Side-chain changes in a nanobody against a carboxypeptidase-like regulatory domain

The target is a carboxypeptidase-like regulatory domain-containing protein from an unclassified Pseudonocardia.

Target sequence, possibly a single domain: MTLLQDPAPTLIGRVVDDGGAPVPGAHVTVLDDDGRQVDLAEVSTDGRFAVRGIPGSPVTVLVGGIGHEPVSERLYLDGRVSHRSFRLAARRLALTREPAGRPR

Starting nanobody, numbered sequentially like the target: EVQLVESGGGVVQPGGSLRLSCAASGSIGSIIIMAWYRQAPGKQRELVALIFMGRLIKSADSVKGRFTISRVNAKDTVYLQMNSLRPEDTALYYCYMATFSRGKKRQYWGQGTLVTVSS

The predicted pose of the binder on its target:
């Protein structure tokens, strides 16, 4: 029981690359249905994350990491702990120039 | 202290177009979210469109096909191209940016730019 007396996370899991390794500096953002940020967490060095959502409503989960294609997923969180793993594909060098916040 | 500065609002006829722009007053670092929100008189603020790390993630159904959010790569600038404007698009439009680096998150809101679509 690692979260006694603090609000418990409602979504936990891992963020990994195509090879199953942790993605350095990955982050998980939770938006409510109105697009407001509910939570944002840094993914730990072993790839684990924990975030809170709004029970009983849909959320949009955004997962990103430098050098990787971001992922988004719409989830319904019901107040119980949900487990979800996200896989981030490496950004393709030759043909895709997606804005990642880096100047040209 | 960094501030977001919107521009491009104004009065336009139905069916017209406007382009809103928003720039940070200084460098704000590793931006992960850029978005536009709007608030019409008597209504709650609503999301118009949101980019996460350069990808369009979400836009309001009421603006799909008419509004396009974009960013300039190399700059901390976000645009909202608004076409086929309708009277119900009249609102105060707010720019929003969020950064995340080394466990530190920050959120920035602009002061808003008014768009009026007269019928």
């Amino acid at each position: 029981m690692t979260l006694l007396q603090d609000p418990a996370p409602t979504l936990i899991g891992r963020v990994v690359d195509d090879g199953g390794a942790p993605v350095p500096g990955a982050h998980v953002t939770v938006l409510d249905d109105d697009g407001r940020q509910v939570d944002l967490a840094e993914v730990s060095t072993d790839g684990r994350f924990a975030v809170r959502g709004i029970p009983g409503s849909p959320v949009t989960v955004l997962v990103g990491g430098i050098g990787h294609e971001p992922v988004s997923e719409r989830l319904y969180l019901d107040g119980r702990v949900s487990h979800r793993s996200f896989r981030l594909a490496a950004r393709r060098l030759a043909l895709t120039r997606e804005p990642a916040g880096r100047p040209r | 202290e960094v501030q977001l500065v919107e521009s491009g609002g104004g009065v336009v006829q139905p069916g017209g177009s406007l382009r809103l722009s928003c720039a940070a007053s200084g460098s704000i670092g590793s931006i992960i979210i850029m978005a536009w929100y709007r608030q019409a008189p008597g209504k709650q603020r609503e999301l118009v469109a949101l980019i996460f790390m350069g990808r369009l993630i979400k836009s309001a159904d009421s603006v799909k096909g008419r509004f396009t959010i974009s960013r300039v790569n190399a700059k901390d600038t976000v645009y909202l191209q608004m076409n086929s404007l309708r009277p119900e698009d009249t609102a105060l439009y707010y720019c929003y940016m969020a950064t995340f680096s080394r466990g530190k998150k920050r959120q920035y809101w602009g002061q808003g730019t008014l768009v009026t679509v007269s019928s």

Every structure and effect we discuss is a computed prediction, untested by experiment.

Step 1. We begin with Met53Arg in the nanobody's CDR2, where methionine rests against the target's His27, Gly64 and Gly65. The change is expected to reduce affinity sharply. The variant has no reliable placement on the target, perhaps because this glycine-rich patch offers no acidic partner for arginine. We keep the starting design as the parent sequence.

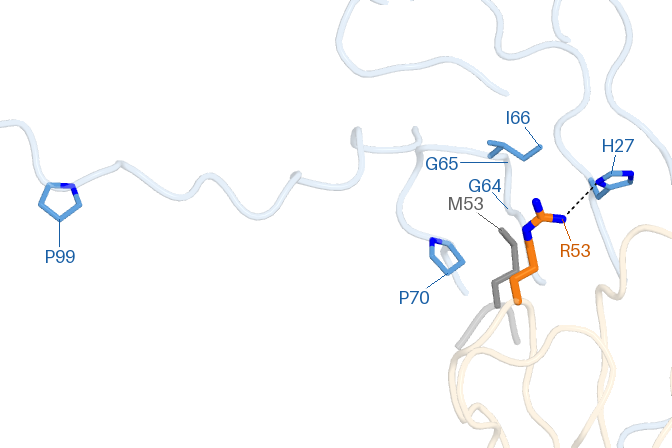
Met53Arg near target His27, Gly64 and Gly65, with the old side chain gray, the new one orange and target residues blue. The close-ups each come from a single predicted structure, whose polar contacts are dashed; the text goes by what most predictions agree on, which may be fewer bonds.

Step 2. Next comes Gly54Arg/Arg55Tyr/Ile57Leu. Gly54 has no lasting contact, Arg55 touches the target's Pro70 and hydrogen-bonds to its backbone, and Ile57 meets the target's Leu62 and Ser72. This variant ranks lower and is set aside. Its position is uncertain, and we cannot say which change is responsible.

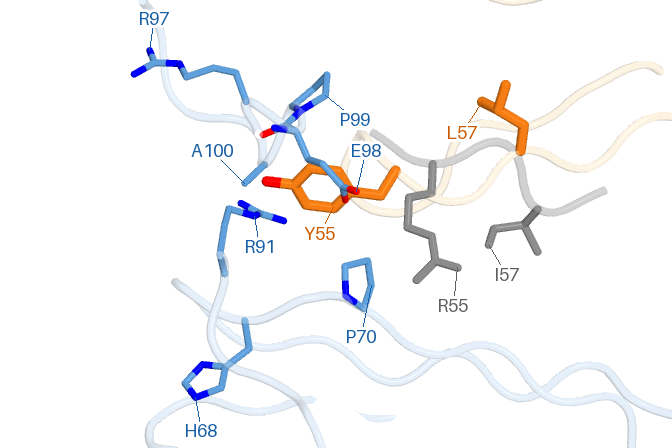
An overlay of Arg55Tyr/Ile57Leu near target His68, Pro70 and Arg91.

Step 3. In Arg55Val/Ala98His, we replace the same arginine at the target's Pro70, along with a CDR3 alanine that makes no steady contact. The pair is predicted to boost binding greatly and becomes the parent sequence. Val55 lies against the target's Pro70 and Arg91, while His98 hydrogen-bonds to its Gln37 and touches Leu40. The nanobody's Lys105 also gains a hydrogen bond to that leucine's backbone. Removing a positive charge near Arg91 and filling space near Gln37 could both contribute.

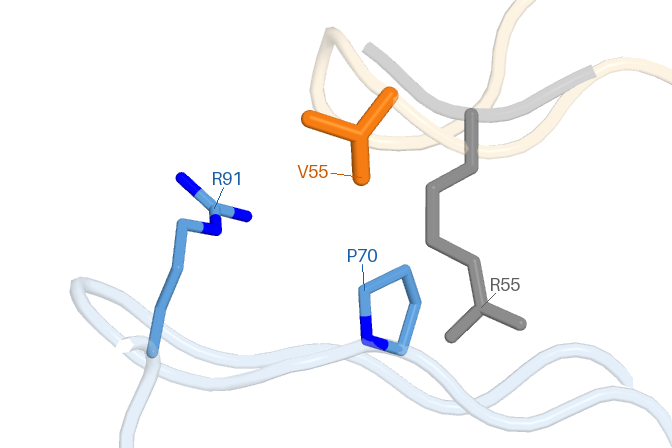
An overlay of Arg55Val beside target Pro70 and Arg91.

Step 4. Now consider Val55Phe/Phe100Val/Gly103Ser. On the target, Val55 touches Pro70 and Arg91, Phe100 touches His27 and Glu42, and Gly103 grazes Glu42. Together they are expected to hurt badly, so we drop them. Phe55 trades the target's Pro70 for Pro103, Val100 only brushes His27, and Ser103 has no stable partner. The nanobody's Lys105 loses its salt bridge to target Asp39. Both loops seem to fit less well.

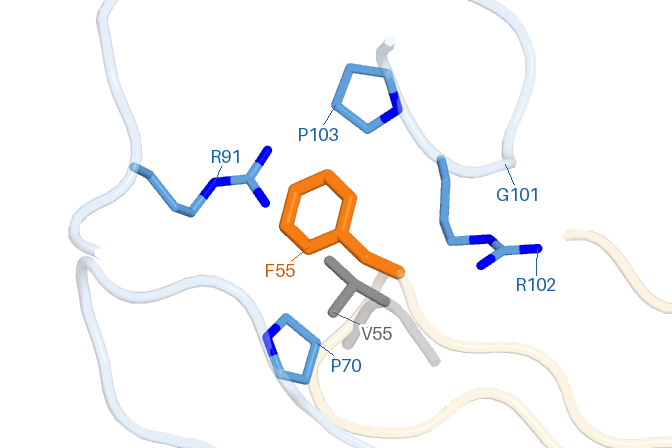
Val55Phe near target Pro70, Arg91 and Pro103.

Step 5. Ile32Met alters a CDR1 residue that sits against the target's His27 and Leu40. It ranks lower, and isoleucine stays. Methionine reaches the same partners, but the nanobody's Ile33 and Phe52 lose target Thr29, and Val55 loses target Arg91. The compact, branched isoleucine may seat the surrounding interface better.

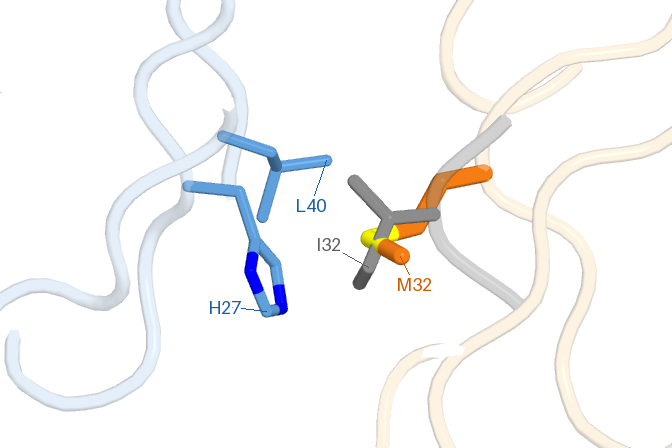
Ile32Met with target His27 and Leu40.

Step 6. Val55Leu lengthens the side chain touching the target's Pro70 and Arg91. This is expected to enhance affinity, and we carry it forward. The partners are unchanged, so the contacts alone do not explain the gain; leucine may simply fill the space more fully.

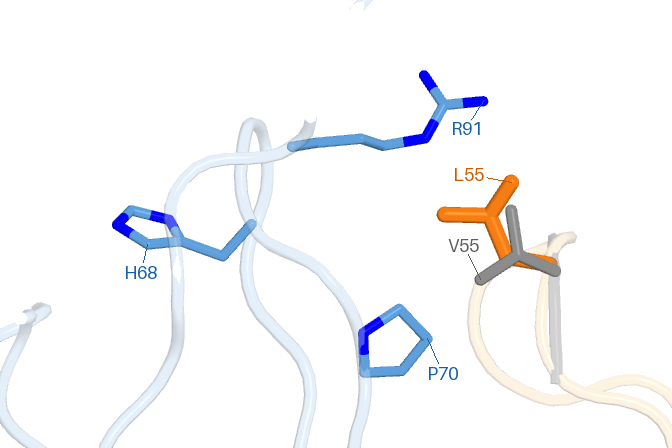
Val55Leu near target His68, Pro70 and Arg91.

Step 7. With Phe52Thr, we replace a ring nestled among the target's Thr29, Leu62, Val63, Gly64 and Pro70. The change is predicted to diminish binding severely and is discarded. No dependable binding arrangement emerges. Threonine is probably too small and polar to cover this largely nonpolar patch.

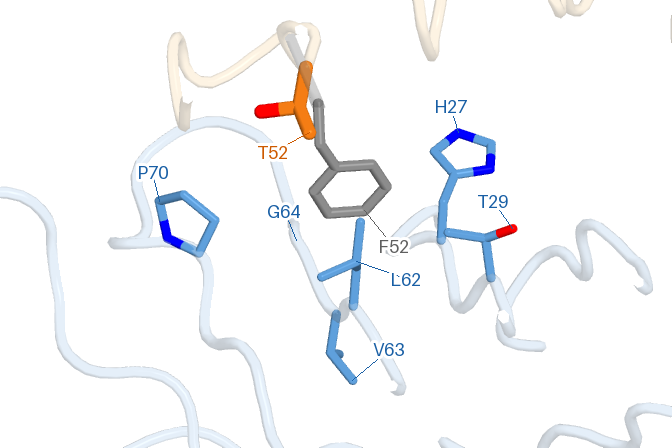
An overlay of Phe52Thr among target Thr29, Leu62, Val63, Gly64 and Pro70.

Step 8. Leu56Arg puts a charge where leucine lies along the target's Pro70, Val71 and Ser72. The variant ranks far lower, leaving the parent sequence in place. The model cannot dock it with confidence, plausibly because a long, charged side chain suits this uncharged stretch poorly.

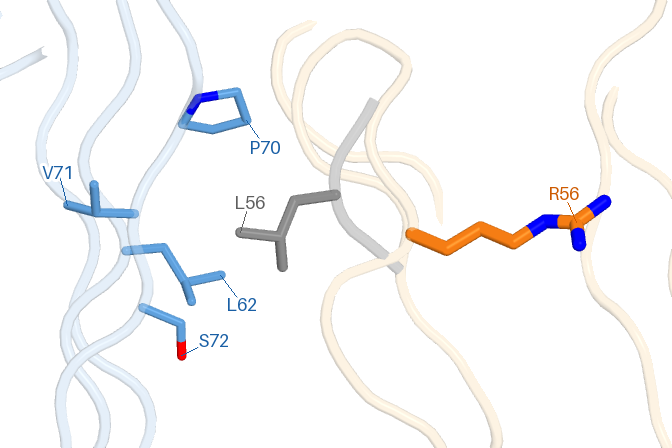
An overlay of Leu56Arg beside target Pro70, Val71 and Ser72.

Step 9. We turn to Ile33Val/Phe52Tyr/Tyr96Trp. Ile33 touches the target's Thr29 and Gln37, Phe52 covers its patch around Leu62, and Tyr96 hydrogen-bonds to its Gln37. We expect a large reduction in affinity and keep none of them. The complex is poorly defined. Burying a hydroxyl at position 52 could be costly, but either other change might also be responsible.

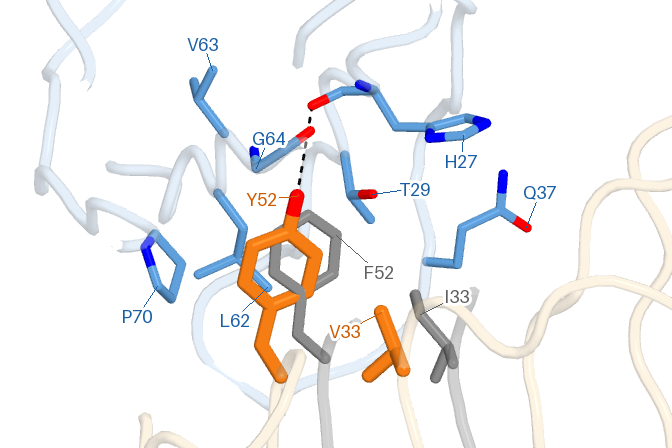
Ile33Val/Phe52Tyr near target Thr29, Gln37, Leu62 and Pro70.

Step 10. Phe52Trp enlarges the ring that spans the target's Thr29, Leu62, Val63, Gly64 and Pro70. It is expected to hurt greatly, so phenylalanine remains. Again, no orientation is convincing. With both threonine and tryptophan faring poorly, we infer a site closely matched to phenylalanine's size and shape.

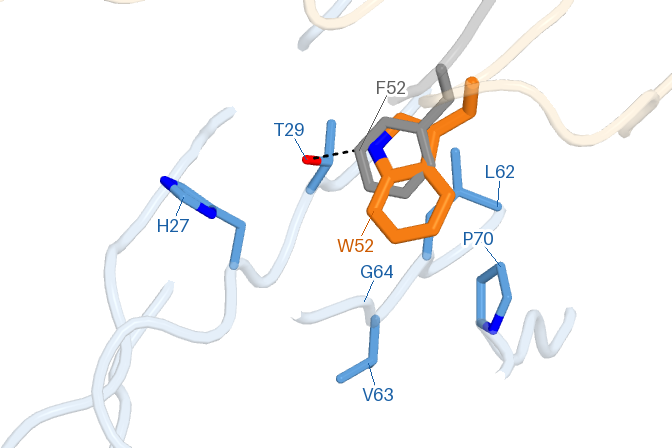
Phe52Trp among target Thr29, Leu62, Val63, Gly64 and Pro70.

Step 11. Leu55Phe replaces the leucine against the target's Pro70 and Arg91. Binding is predicted to diminish steeply, and we retain leucine. The variant's placement is unresolved. A rigid ring may be too bulky where valine and leucine both fit, which is consistent with step 4.

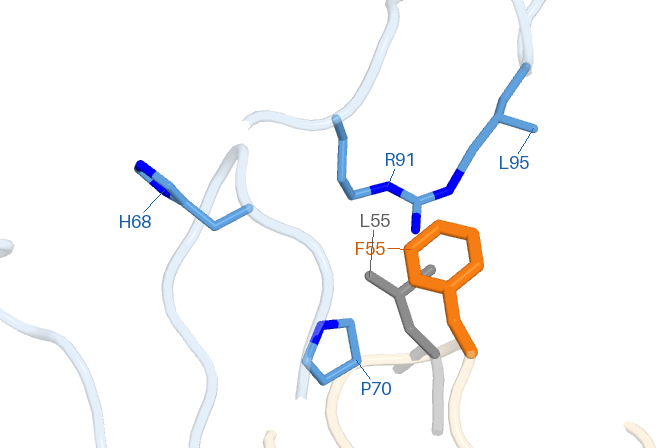
Leu55Phe near target His68, Pro70 and Arg91.

Step 12. In Leu56Tyr/Tyr96Ile, the outgoing leucine contacts the target's Pro70, Val71 and Ser72, and the tyrosine hydrogen-bonds to its Gln37. This pair ranks much lower and is not kept. We get no trustworthy view of the contacts. Crowding at position 56 and loss of the ring at 96 are both possible causes.

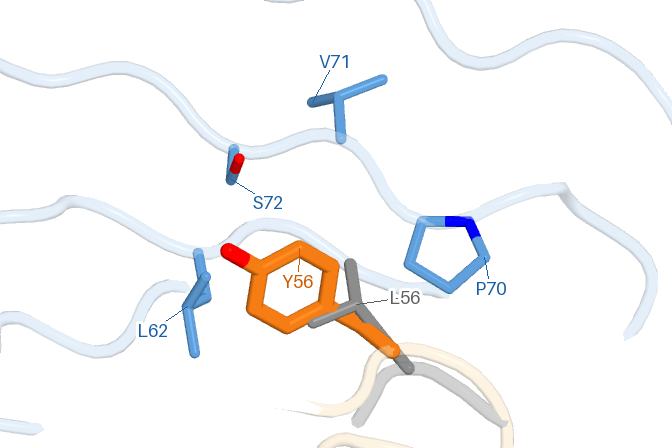
Leu56Tyr beside target Leu62, Pro70, Val71 and Ser72.

Step 13. Take Leu55Arg/Phe100Tyr/Lys105Ile. On the target, Leu55 meets Pro70 and Arg91, Phe100 meets His27, Leu40 and Glu42, and Lys105 bonds to Asp39 and the Leu40 backbone. The combination is expected to reduce affinity markedly, and we discard it. Arg55 forms a salt bridge with target Glu69 but sits near the like-charged Arg91. Tyr100 hydrogen-bonds to target Glu42 but leaves Leu40, which Ile105 touches without lysine's polar bonds. The new bonds apparently cannot offset the repulsion and lost contacts.

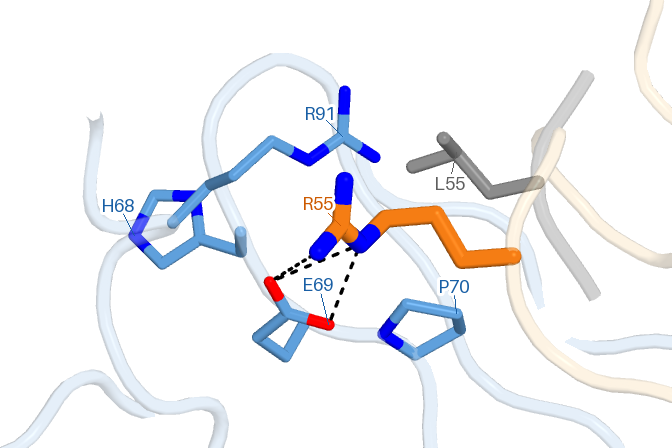
Leu55Arg near target Glu69, Pro70 and Arg91.

Step 14. Ile32Asn introduces a polar group where isoleucine contacts the target's His27 and Leu40. It ranks far lower, so the parent sequence stands. Asparagine hydrogen-bonds to His27 but gives up Leu40, and the nanobody's Ile33 loses target Thr29 and Gln37. As with methionine, the disturbance spreads, suggesting that isoleucine's nonpolar shape matters more than an added hydrogen bond.

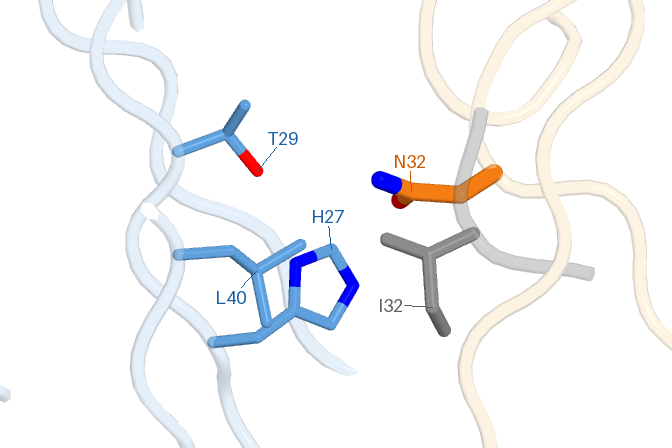
Ile32Asn with target His27, Thr29 and Leu40.

Step 15. His98Val replaces a histidine that hydrogen-bonds to the target's Gln37 and leans on both Gln37 and Leu40. This is expected to hurt, and histidine stays. Valine only skims Leu40, while the nanobody's Ile32 and Ile33 also lose contacts. Histidine thus seems to contribute in its own right, probably through both its reach and its hydrogen bond.

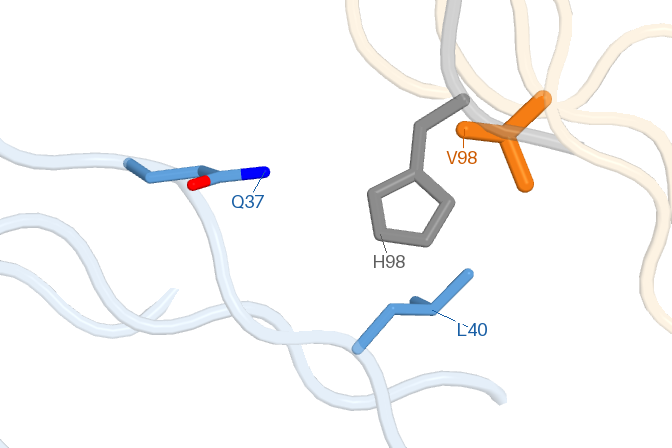
His98Val beside target Gln37 and Leu40.

Step 16. Now we try Leu55Val/Tyr96Phe/Phe100Met. On the target, Leu55 touches Pro70 and Arg91, Tyr96 hydrogen-bonds to Gln37, and Phe100 covers His27, Leu40 and Glu42. The set is predicted to boost binding and becomes the parent sequence. Val55 keeps the same partners, Phe96 rests against Gln37 without the hydrogen bond, and Met100 adds target Ala41, perhaps through its flexibility. Since leucine outranked valine in step 6, the gain probably comes from position 96, 100 or both.

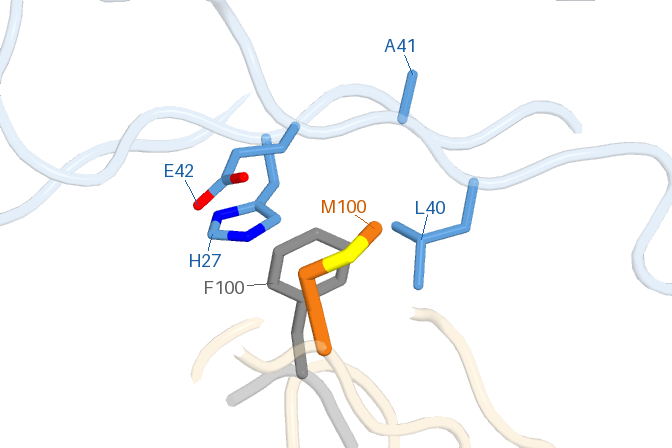
Phe100Met with target His27, Leu40, Ala41 and Glu42.

Step 17. For Leu56Met/Ile57Val/Thr99Lys, Leu56 now touches the target's Leu62 and Pro70, Ile57 has no persistent contact, and Thr99 brushes target Leu40. The variant ranks much lower and is dropped. Met56 contacts the target's Pro70, Val71 and Ser72 but loses Leu62, while Val57 and Lys99 find no steady partner. The nanobody's Val55, Lys58 and Met100 each lose contact too, hinting at shifted loops.

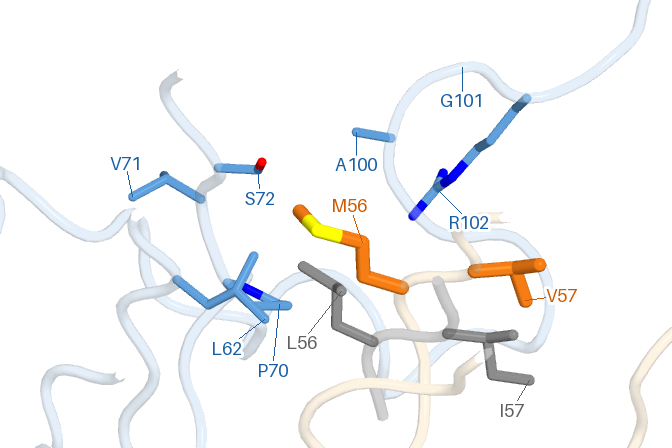
Leu56Met/Ile57Val near target Leu62, Pro70, Val71 and Ser72.

Step 18. Ser59Asn/Thr99Phe changes a serine with no steady target contact and the threonine grazing target Leu40. Affinity is expected to be greatly reduced, so we keep neither. The new side chains do not engage the target, yet the nanobody's Tyr37, Lys58 and Phe96 lose target Arg36, Thr60 and Gln37, respectively. The effect is presumably indirect, and its cause is unclear.

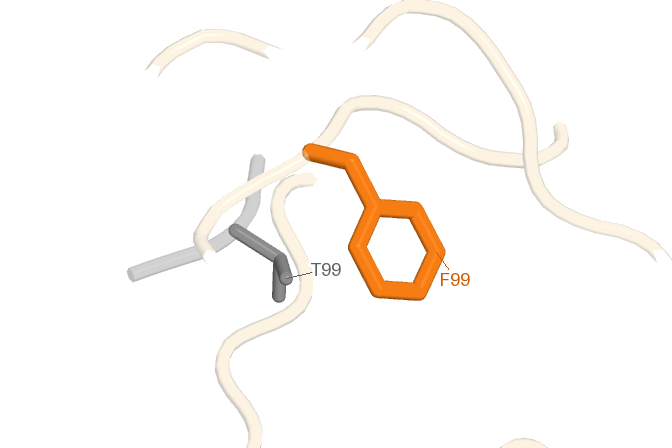
Thr99Phe, with no target residue near enough to be drawn.

The best design is the one from step 16, carrying Arg55Val/Tyr96Phe/Ala98His/Phe100Met. It ranks far higher than the start, and its interface is predicted with confidence.

Its sequence is: EVQLVESGGGVVQPGGSLRLSCAASGSIGSIIIMAWYRQAPGKQRELVALIFMGVLIKSADSVKGRFTISRVNAKDTVYLQMNSLRPEDTALYYCFMHTMSRGKKRQYWGQGTLVTVSS

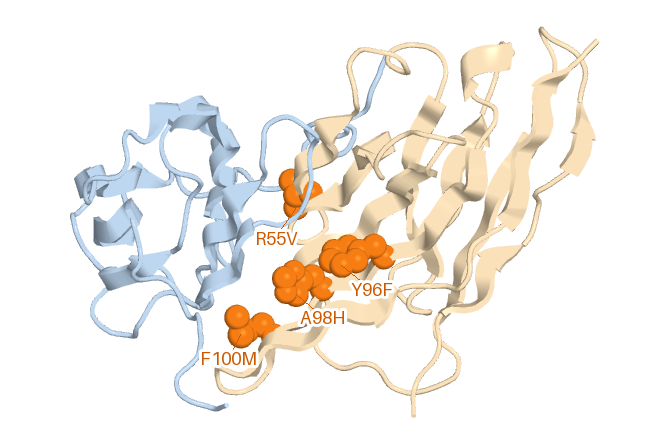
The whole final complex, with the target pale blue, the nanobody pale orange and side chains that differ from the start as orange spheres.

So what does this target want? In CDR2, the predictions favor uncharged, nonpolar side chains of the right size: Phe52 on the target's patch around Leu62, Met53 over its Gly64 and Gly65, Leu56 by its Pro70, and valine or leucine at 55 against Pro70 and Arg91. In CDR1, they favor Ile32 against target His27 and Leu40.

In CDR3, they favor His98 hydrogen-bonding to target Gln37. Phe96 beside that glutamine, Met100 along target Leu40 to Glu42, and Lys105 paired with target Asp39 also feature, though none is tested alone. The nanobody's framework residues Tyr37, Gln44, Arg45 and Leu47 hold the target's loop from Asp34 to Arg36.

The predictions argue against arginine at nanobody positions 53 and 56, and probably 55, against phenylalanine at 55, and against resizing Phe52. They also discourage giving up a well-fitted nonpolar contact merely to gain a hydrogen bond.